# Redesigning a minibinder for a Cupriavidus Rrf2 regulator

The target is a BadM/Rrf2 family transcriptional regulator from Cupriavidus.

Target sequence: MQLTAYTEYGLHALVYLARRQGEAPTARQIAEAIGLPLNHLVKILHRLRQAGFLDTTRGRNGGTRLARPADSIRVGEVVRTLEHPHVLADCLHGDGRCAMEASTQCGEALKSALGAYRAVLDGYSIADLAR

Starting minibinder: GDEAIEEAESLKELYQQAAYNIYDEYPKSEKAEKIMKKLMKEFVKEFKKYKKKLEKVLKDSGDPEEIEDVLDEIESMMEDFLLDLLDELDEVEQ

Computed backbone of the complex, before any changes:
Amino acid sequence: MQLTAYTEYGLHALVYLARRQGEAPTARQIAEAIGLPLNHLVKILHRLRQAGFLDTTRGRNGGTRLARPADSIRVGEVVRTLEHPHVLADCLHGDGRCAMEASTQCGEALKSALGAYRAVLDGYSIADLAR
Amino acid sequence: GDEAIEEAESLKELYQQAAYNIYDEYPKSEKAEKIMKKLMKEFVKEFKKYKKKLEKVLKDSGDPEEIEDVLDEIESMMEDFLLDLLDELDEVEQ
Repeated sequence: MQLTAYTEYGLHALVYLARRQGEAPTARQIAEAIGLPLNHLVKILHRLRQAGFLDTTRGRNGGTRLARPADSIRVGEVVRTLEHPHVLADCLHGDGRCAMEASTQCGEALKSALGAYRAVLDGYSIADLAR
Repeated sequence: GDEAIEEAESLKELYQQAAYNIYDEYPKSEKAEKIMKKLMKEFVKEFKKYKKKLEKVLKDSGDPEEIEDVLDEIESMMEDFLLDLLDELDEVEQ
């Protein structure tokens, strides 16, 4: 299984913020630090804010910061939020059924693989990655 | 001096382009188009206001701290604009 660049940049953004507690960098500052165009980063931060991982403060002294302690944010939570598991979830959710058409055996194998993948990632926090 | 104005104009272009790129990724509708036009009009109006403030600081004192303060205000306004755009476009999509 492979993470999208979108999800990798989302993890980088969270790690960046975890290392800079007490600061509230702007989206542009984060984008420059991790090497991503502003519009892409703003969309990632927007998604993470909607999911409760980030807070943004508006106005002159505003910026972006973690909404929860970095050690309470599971890497698996972030990946589940940012990844639309197109290959796996579309086969399992029905509306986006893939050409493979999840048979009972194929569906069980894919569910098992997804579970193992998520379990590994849930063993790490953003704080672990920021060390 | 003129470098501060050029920086402000460069930021305006960066944020406008980011807004257009964001808008292009949303489903098109009359509501979404209305939101984009409204917010971009407000953005241009606010930028003109802050640009005049920056020009006044340059004329009066040229103090580097005051210039930086105004540039920070401009970028803050531009970030708020992108946040507003995303929030409003998400509401239309629902």

Every structure and binding outcome here is a computer prediction, not a measurement.

## Round 1: Glu75Tyr and Glu79His

Q: Are Glu75Tyr and Glu79His together predicted to strengthen or weaken binding?

A: They are predicted to weaken it greatly. Both positions lie on the binder's third helix. Glu75 forms a salt bridge with the target's Arg28, whereas tyrosine only grazes Thr26 and Arg28. Glu79 hydrogen-bonds to the backbone of the target's Ala27, whereas histidine rests against Thr56 instead. The binder's Glu73 and Leu83 also lose contact with the target's Arg60 and Arg58, respectively.

Removing acids from beside an arginine and a backbone partner is a plausible cause, though neither replacement can be singled out. The starting design remains the incumbent, the best design so far.

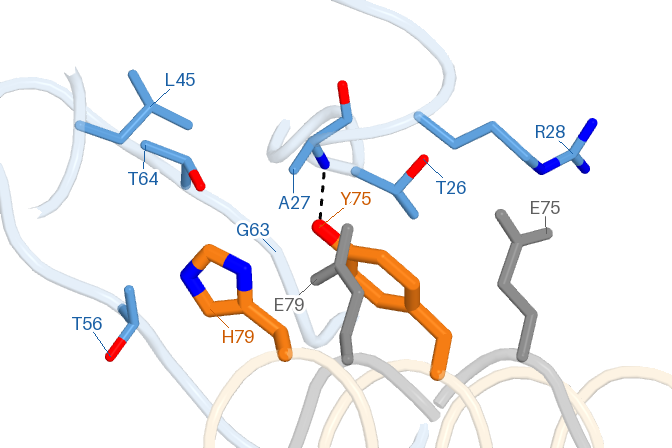
Glu75Tyr and Glu79His near the target's Thr26, Ala27, Arg28 and Thr56, with old side chains in gray, new ones in orange and target residues in blue. In every panel, a dashed line is a polar contact in that particular model; the text goes by what most predictions agree on, which may be fewer bonds.

## Round 2: Asp84Tyr and Leu86Tyr

Q: Does predicted binding go up, down or stay flat after Asp84Tyr and Leu86Tyr?

A: Down. Farther along the third helix, Asp84 pairs with the target's Arg58, but its tyrosine substitute finds no lasting partner. Leu86 sits against the target's Val42 and His46, while Tyr86 shifts to Lys43 and hydrogen-bonds to the Asn39 backbone.

Other contacts move too: the binder's Glu25 trades its salt bridge to Lys43 for a hydrogen bond to Asn39, and its Glu65 takes over from Asp69 in pairing with Arg60. The bulky rings may be nudging the binder into a poorer fit. Neither is kept.

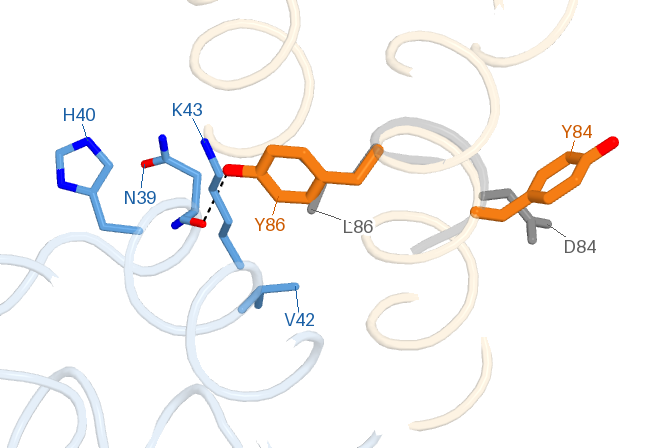
Asp84Tyr and Leu86Tyr with the target's Asn39, His40, Val42 and Lys43, the old binder overlaid on the new pose.

## Round 3: Glu79Asp

Q: What is the predicted verdict on Glu79Asp: tighter, looser or the same binding?

A: About the same. Aspartate carries the same charge on a shorter side chain. It still touches the target's Thr26 and hydrogen-bonds to the Ala27 backbone, though it lies less closely against Ala27. The binder's Glu75 picks up a hydrogen bond to Thr26. Either acid seems able to do the job in this design, and the incumbent keeps Glu79.

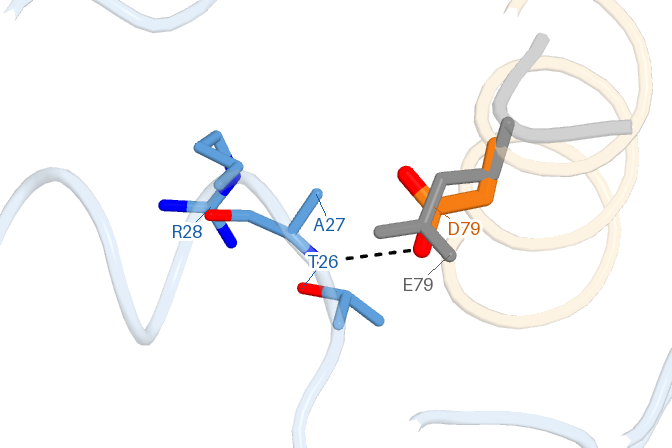
Glu79Asp beside the target's Thr26, Ala27 and Arg28.

## Round 4: Asp2Asn

Q: Is Asp2Asn expected to weaken or strengthen binding?

A: Neither; predicted binding is steady. Position 2 is at the start of the binder's first helix, and neither side chain keeps up any contact with the target. Removing a charge away from the interface appears to matter little. Asp2 stays.

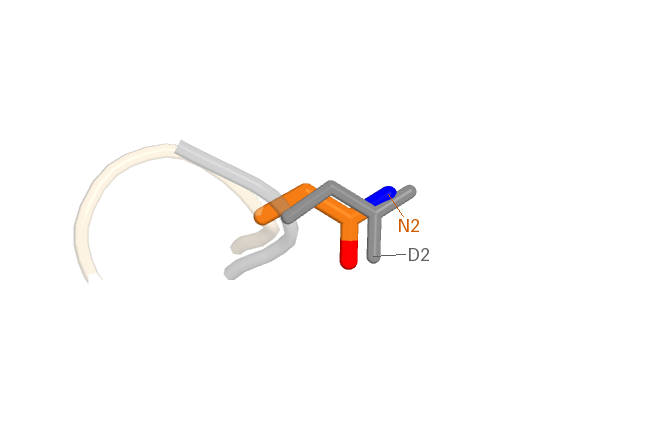
Asp2Asn, with no target residue near enough to be drawn.

## Round 5: Tyr15Pro and Ser76Val

Q: In the predictions, is the pair Tyr15Pro and Ser76Val affinity-enhancing, affinity-reducing or affinity-neutral?

A: Strongly affinity-reducing. In the incumbent, Tyr15 on the first helix leans on the target's Leu38, and Ser76 on the third hydrogen-bonds to the backbone of the target's Gly59 and Arg60. The variant cannot be placed reliably on the target, so its contacts are unknown.

Proline tends to disrupt a helix, and valine has no hydroxyl to offer the target's loop. Either could be responsible, and both are dropped.

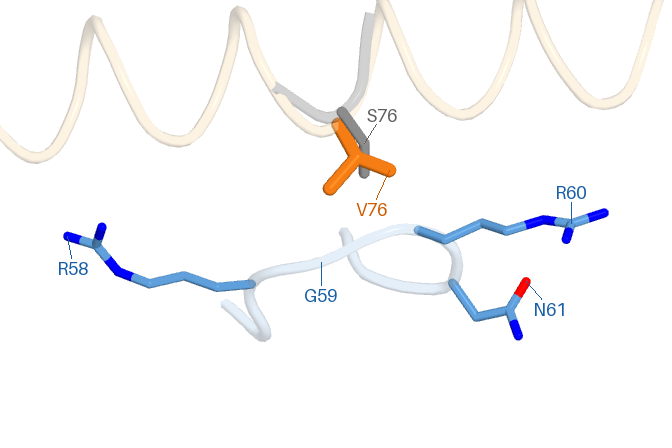
Ser76Val near the target's Arg58, Gly59, Arg60 and Asn61, with the variant overlaid on the earlier design's pose.

## Round 6: Asp87Val

Q: Is the Asp87Val variant predicted to bind more strongly or more weakly?

A: Neither; predicted binding stays about the same. Asp87, late in the third helix, forms salt bridges with the target's Arg49 and Arg58. Valine gives these up and merely brushes His46. The contacts alone would suggest a loss, but salt bridges exposed to water often contribute little, which may apply here. The incumbent keeps Asp87.

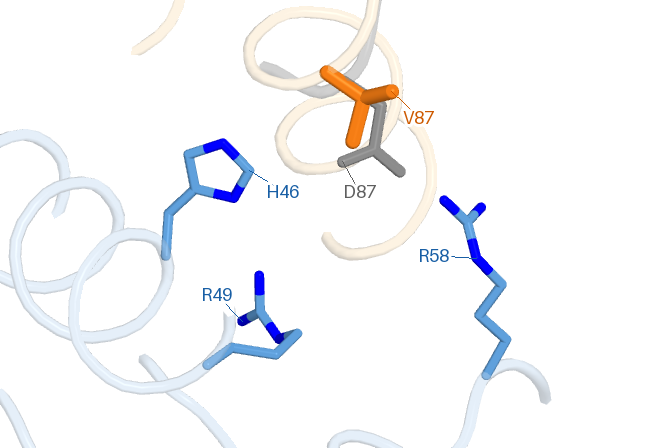
Asp87Val with the target's His46, Arg49 and Arg58.

## Round 7: Asp63Ser and Leu83Ile

Q: Up, down or flat: where does predicted binding go after Asp63Ser and Leu83Ile?

A: Up. Position 63 lies in a binder loop and stays clear of the target as either residue. Position 83, on the third helix, rests against the target's Arg58 as both leucine and isoleucine. The contacts do not explain the gain, and it cannot be assigned to one replacement. Both carry forward into a new incumbent.

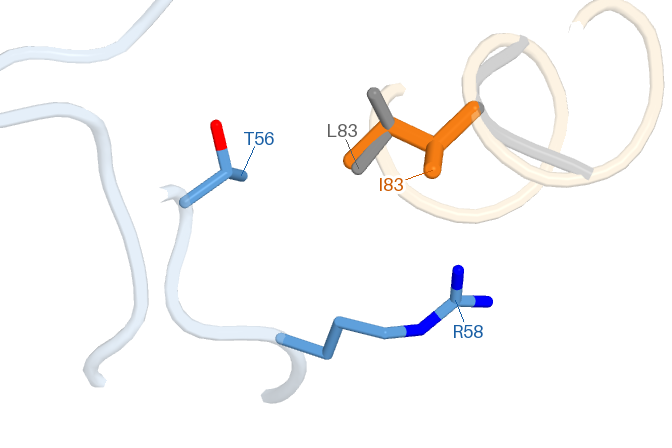
Leu83Ile beside the target's Thr56 and Arg58.

## Round 8: Ile83Phe

Q: Is binding predicted to be tighter, looser or the same with Ile83Phe?

A: Tighter. Isoleucine touches only the target's Arg58. Phenylalanine instead settles among Val42, Leu45 and His46 on a target helix and Thr56 on a strand. The large ring probably fills a mostly nonpolar hollow that the smaller side chain leaves open.

The binder's Asp80 loses its hydrogen bond to the target's Gly59 backbone, a cost the added burial seems to outweigh. The Phe83 variant becomes the incumbent.

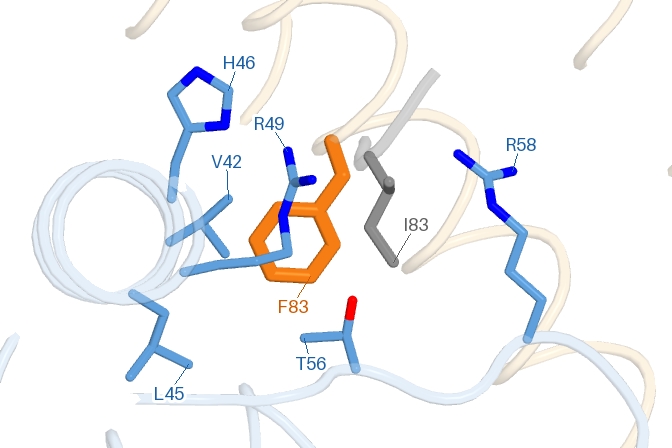
Ile83Phe among the target's Val42, Leu45, His46, Arg49, Thr56 and Arg58.

## Round 9: Phe83Asn

Q: Does Phe83Asn weaken or strengthen predicted binding?

A: It weakens it sharply. Where the ring lies against the target's Val42, Leu45, His46 and Thr56, asparagine makes only glancing contact with Val42. A short, polar side chain likely leaves the hollow empty and finds little there to hydrogen-bond with. Taken with the previous round, this suggests that the site rewards hydrophobic bulk. Phe83 stays.

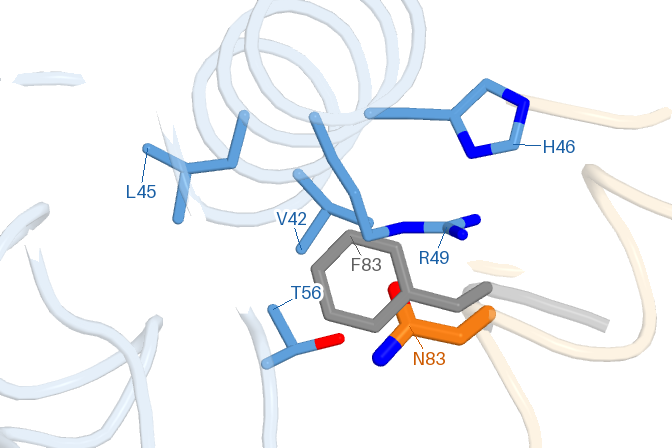
Phe83Asn with the target's Val42, Leu45, His46, Arg49 and Thr56.

## Round 10: Leu86Phe

Q: Is Leu86Phe predicted to be affinity-enhancing, affinity-reducing or affinity-neutral?

A: Affinity-reducing. Leu86, a helical turn beyond Phe83, now lies against the target's Val42, Lys43 and His46. Phenylalanine touches the same residues, so no lost partner accounts for the drop. A rigid ring may fit this helix surface less well than leucine does, which would also agree with round 2, although Tyr86 is not tested alone there. The incumbent retains Leu86.

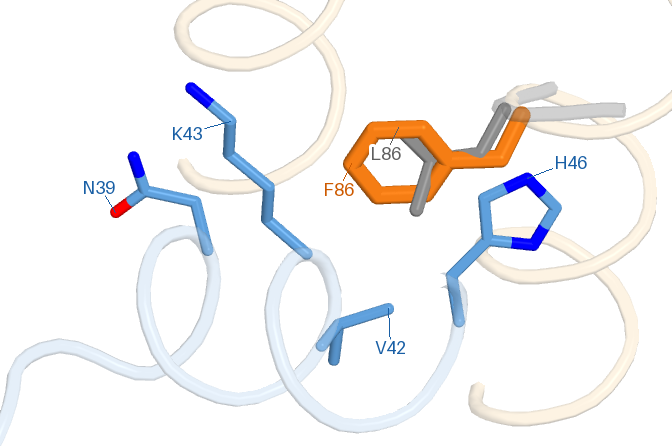
Leu86Phe against the target's Asn39, Val42, Lys43 and His46.

## Round 11: Ser76Gln

Q: Is Ser76Gln predicted to strengthen or weaken binding to the target?

A: Neither; it stays about level. Ser76 sits against the target's Gly59 and hydrogen-bonds to its backbone. The longer glutamine loses that bond but lies along Gly59 and Gly62. Glycines leave room beside this loop, and the extra contact may make up for the missing bond. Ser76 remains.

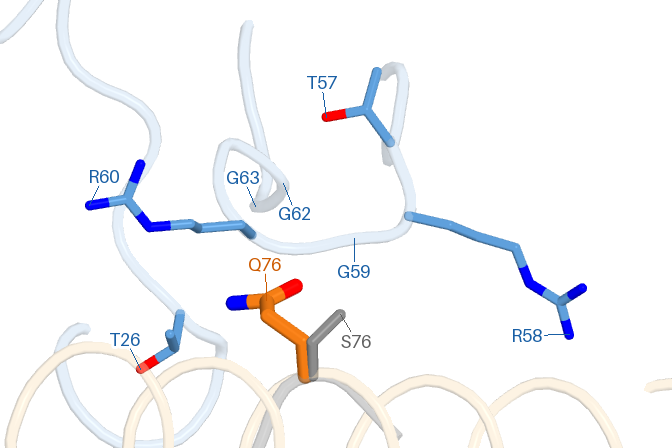
Ser76Gln near the target's Thr26 and its residues from Thr57 to Gly63, including Gly59 and Gly62.

## Round 12: Leu14Phe

Q: After Leu14Phe, is predicted binding up, down or flat?

A: Down, by a large margin. Leu14, on the first helix, contacts the target's Arg28 and Leu38, and so does phenylalanine. The unchanged partners leave the size of the loss unexplained. One possibility is that leucine already fills the available space, so that a ring strains the fit. The incumbent keeps Leu14.

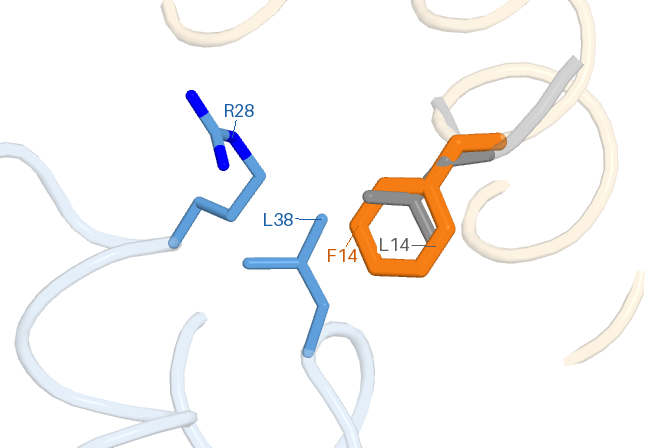
Leu14Phe with the target's Arg28 and Leu38.

## Round 13: Tyr15Lys

Q: What verdict do the predictions give on Tyr15Lys: tighter, looser or the same?

A: Looser. Both side chains reach the target's Leu38, but lysine offers a thin, flexible chain in place of a broad ring. It also brings positive charge near the target's Arg28. Either feature could explain the decline. New hydrogen bonds from the binder's Glu75 and Asp80, to the target's Thr26 and Gly59 backbone respectively, do not make up for it. Tyr15 stays.

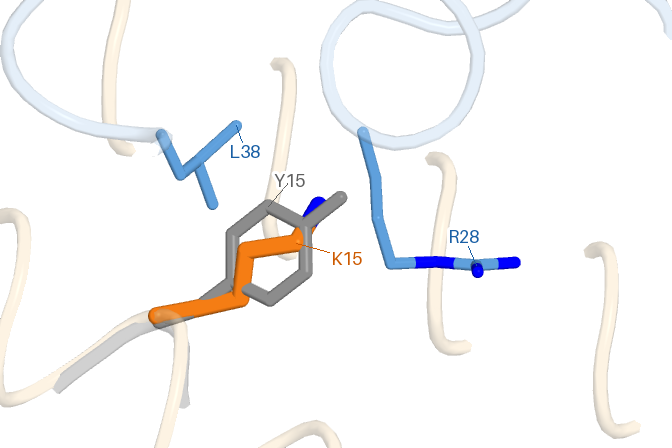
Tyr15Lys beside the target's Arg28 and Leu38.

## Round 14: Tyr15Phe

Q: Does the model expect Tyr15Phe to weaken or strengthen binding?

A: Neither; it holds steady. Phenylalanine drops tyrosine's hydroxyl but keeps the ring against the target's Leu38, and the binder's Glu75 again gains a hydrogen bond to Thr26. Set beside the lysine result, this suggests that an uncharged ring matters more here than the hydroxyl. With no clear gain, the incumbent keeps tyrosine.

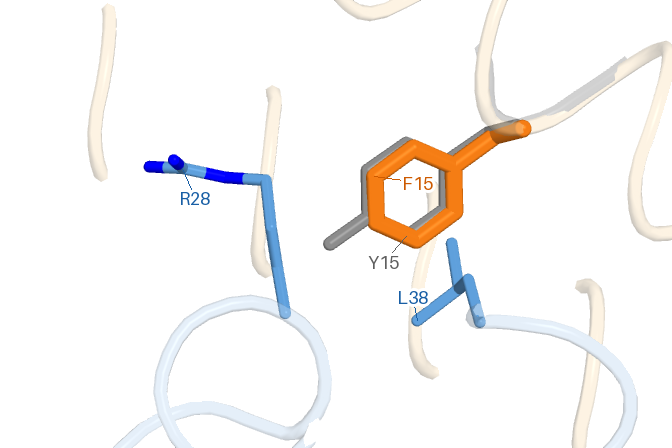
Tyr15Phe beside the target's Arg28 and Leu38.

## Round 15: Asp69Glu

Q: How does Asp69Glu classify in predicted affinity: enhancing, reducing or neutral?

A: Neutral. Asp69, early in the third helix, nestles against the target's Arg60 and forms a salt bridge with it. Glutamate keeps the bridge but loses the close packing. A long arginine on a loop can probably adjust to an acid of either length. Asp69 is retained.

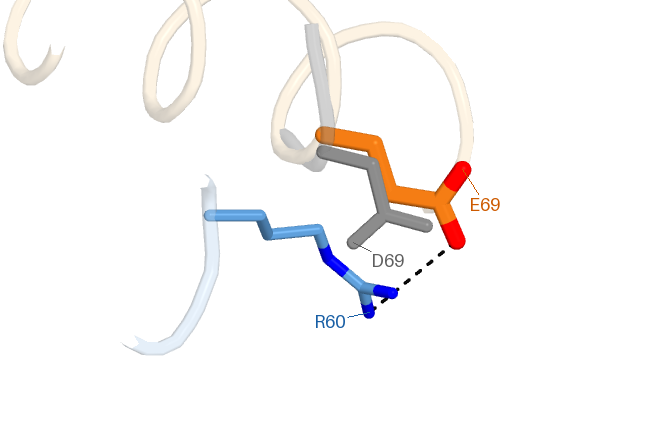
Asp69Glu with the target's Arg60.

## Round 16: Glu73Trp

Q: Is the Glu73Trp variant predicted to strengthen or weaken binding?

A: Neither; the prediction hardly moves. Glu73, a turn along from Asp69, also pairs with the target's Arg60. Tryptophan cannot form that salt bridge, but it lies against Gly59 and Arg60. Broad aromatic rings often sit well on arginine, so one kind of contact may be standing in for another. Glu73 stays.

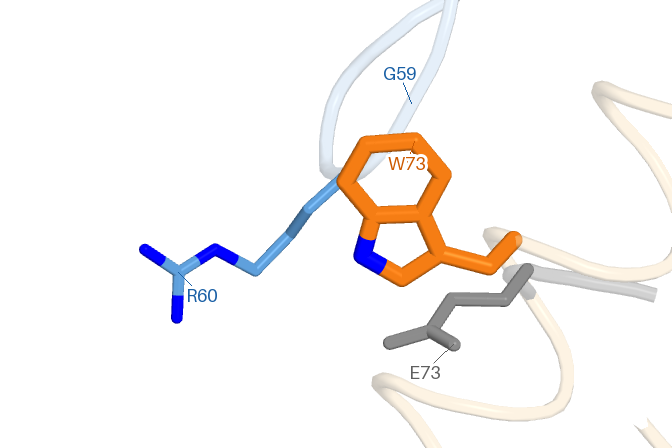
Glu73Trp next to the target's Gly59 and Arg60.

## Round 17: Glu79Asp

Q: On the current incumbent, does Glu79Asp send predicted binding up, down or leave it flat?

A: Up. In this design, which carries Ser63 and Phe83, Glu79 touches the target's Ala27 without hydrogen-bonding to it. Aspartate restores the bond to the Ala27 backbone and also contacts Thr26. In addition, the binder's Glu75 gains a hydrogen bond to the target's Thr26, and its Tyr15 comes against Arg28.

The same replacement is neutral in round 3, where glutamate already makes the backbone bond. The intervening replacements may have shifted the binder enough for the shorter acid to fit better. Asp79 joins the incumbent.

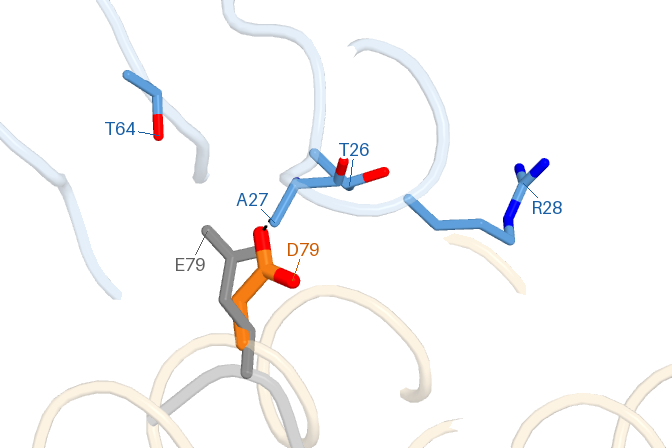
Glu79Asp with the target's Thr26, Ala27, Arg28 and Thr64.

## Round 18: Leu11Tyr and Glu25Asp

Q: With Leu11Tyr and Glu25Asp together, is predicted binding tighter, looser or the same?

A: About the same. Both are on the first helix. Tyrosine at 11 rests on the target's Arg28 as leucine does, and aspartate at 25 preserves the salt bridge to the target's Lys43. The binder's Glu75 loses its close packing against Arg28. Each new side chain seems to fill the old role, although opposing effects could be cancelling. Neither is adopted.

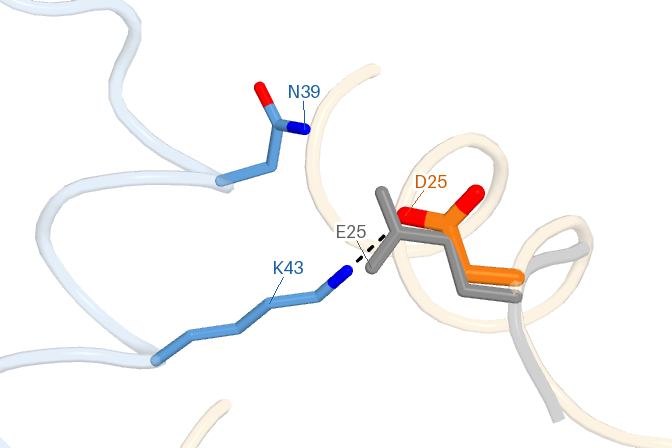
Glu25Asp near the target's Asn39 and Lys43.

## Round 19: Asp80Gln

Q: Does Asp80Gln weaken or strengthen modelled binding?

A: Neither; it is essentially unchanged. Asp80, in the middle of the third helix, lies against the target's Arg58 and forms a salt bridge with it. Neutral glutamine keeps the contact but loses the bridge, and the binder's Asp84 loses its bridge to Arg58 as well. As in round 6, charge pairing with this arginine appears dispensable. The incumbent keeps Asp80.

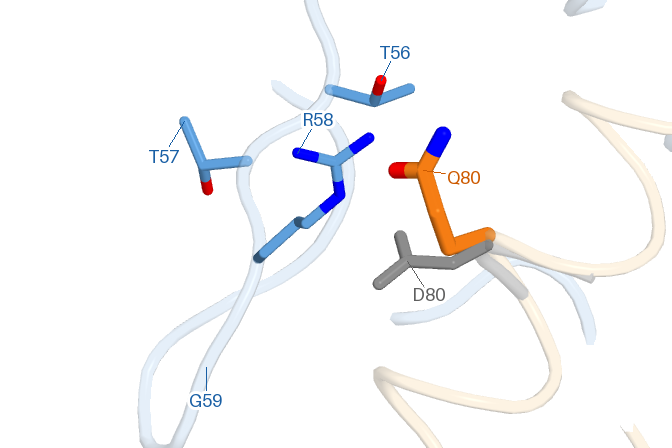
Asp80Gln beside the target's Thr56, Thr57, Arg58 and Gly59.

## The best design

The incumbent from round 17 is the best design overall. It differs from the start by Asp63Ser, Glu79Asp and Leu83Phe. Its predicted binding is far better than the starting design's, and its interface is modelled with confidence.

Final sequence: GDEAIEEAESLKELYQQAAYNIYDEYPKSEKAEKIMKKLMKEFVKEFKKYKKKLEKVLKDSGSPEEIEDVLDEIESMMDDFLFDLLDELDEVEQ

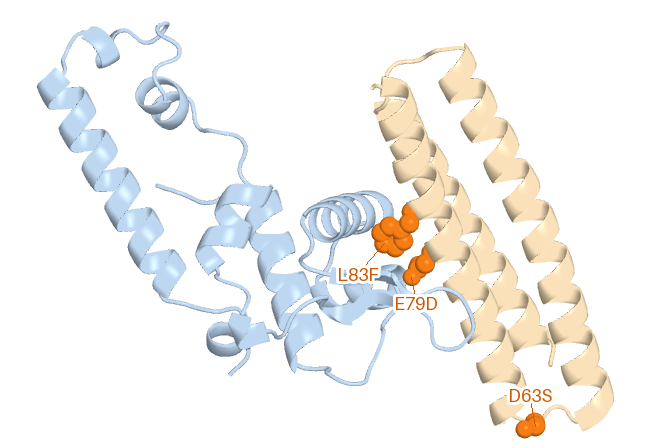
The whole final complex, with the target in pale blue, the binder in pale orange and the side chains that differ from the start as orange spheres.

## What this target wants from a binder

The predictions favor a hydrophobic center built from the binder's first and third helices. Position 83 does best with phenylalanine, set among the target's Val42, Leu45, His46 and Thr56. Leucine is preferred to phenylalanine at 14, against the target's Arg28 and Leu38, and at 86, against Val42, Lys43 and His46. Position 15 favors an aromatic ring over the target's Leu38, either tyrosine or phenylalanine. The binder's Ala18 and Leu82 also contact this region but are untested.

Beside that center, the predictions favor acids facing the target's Thr26, Ala27 and Arg28. Once Ser63 and Phe83 are present, aspartate is the better choice at 79, where it hydrogen-bonds to the Ala27 backbone. Glu75 pairs with Arg28, though it is never replaced on its own. The binder's polar contacts with the target's Arg49, Arg58, Gly59 and Arg60 look more forgiving, since single replacements at 69, 73, 76, 80 and 87 leave predicted binding about level.

The predictions argue against a small polar residue at 83, added aromatic bulk at 14 or 86, lysine at 15, and removing the acids at 75 and 79 together. They also disfavor proline at 15 combined with valine at 76. Aromatic bulk appears to pay where there is a hollow to fill, and to cost where leucine already fits.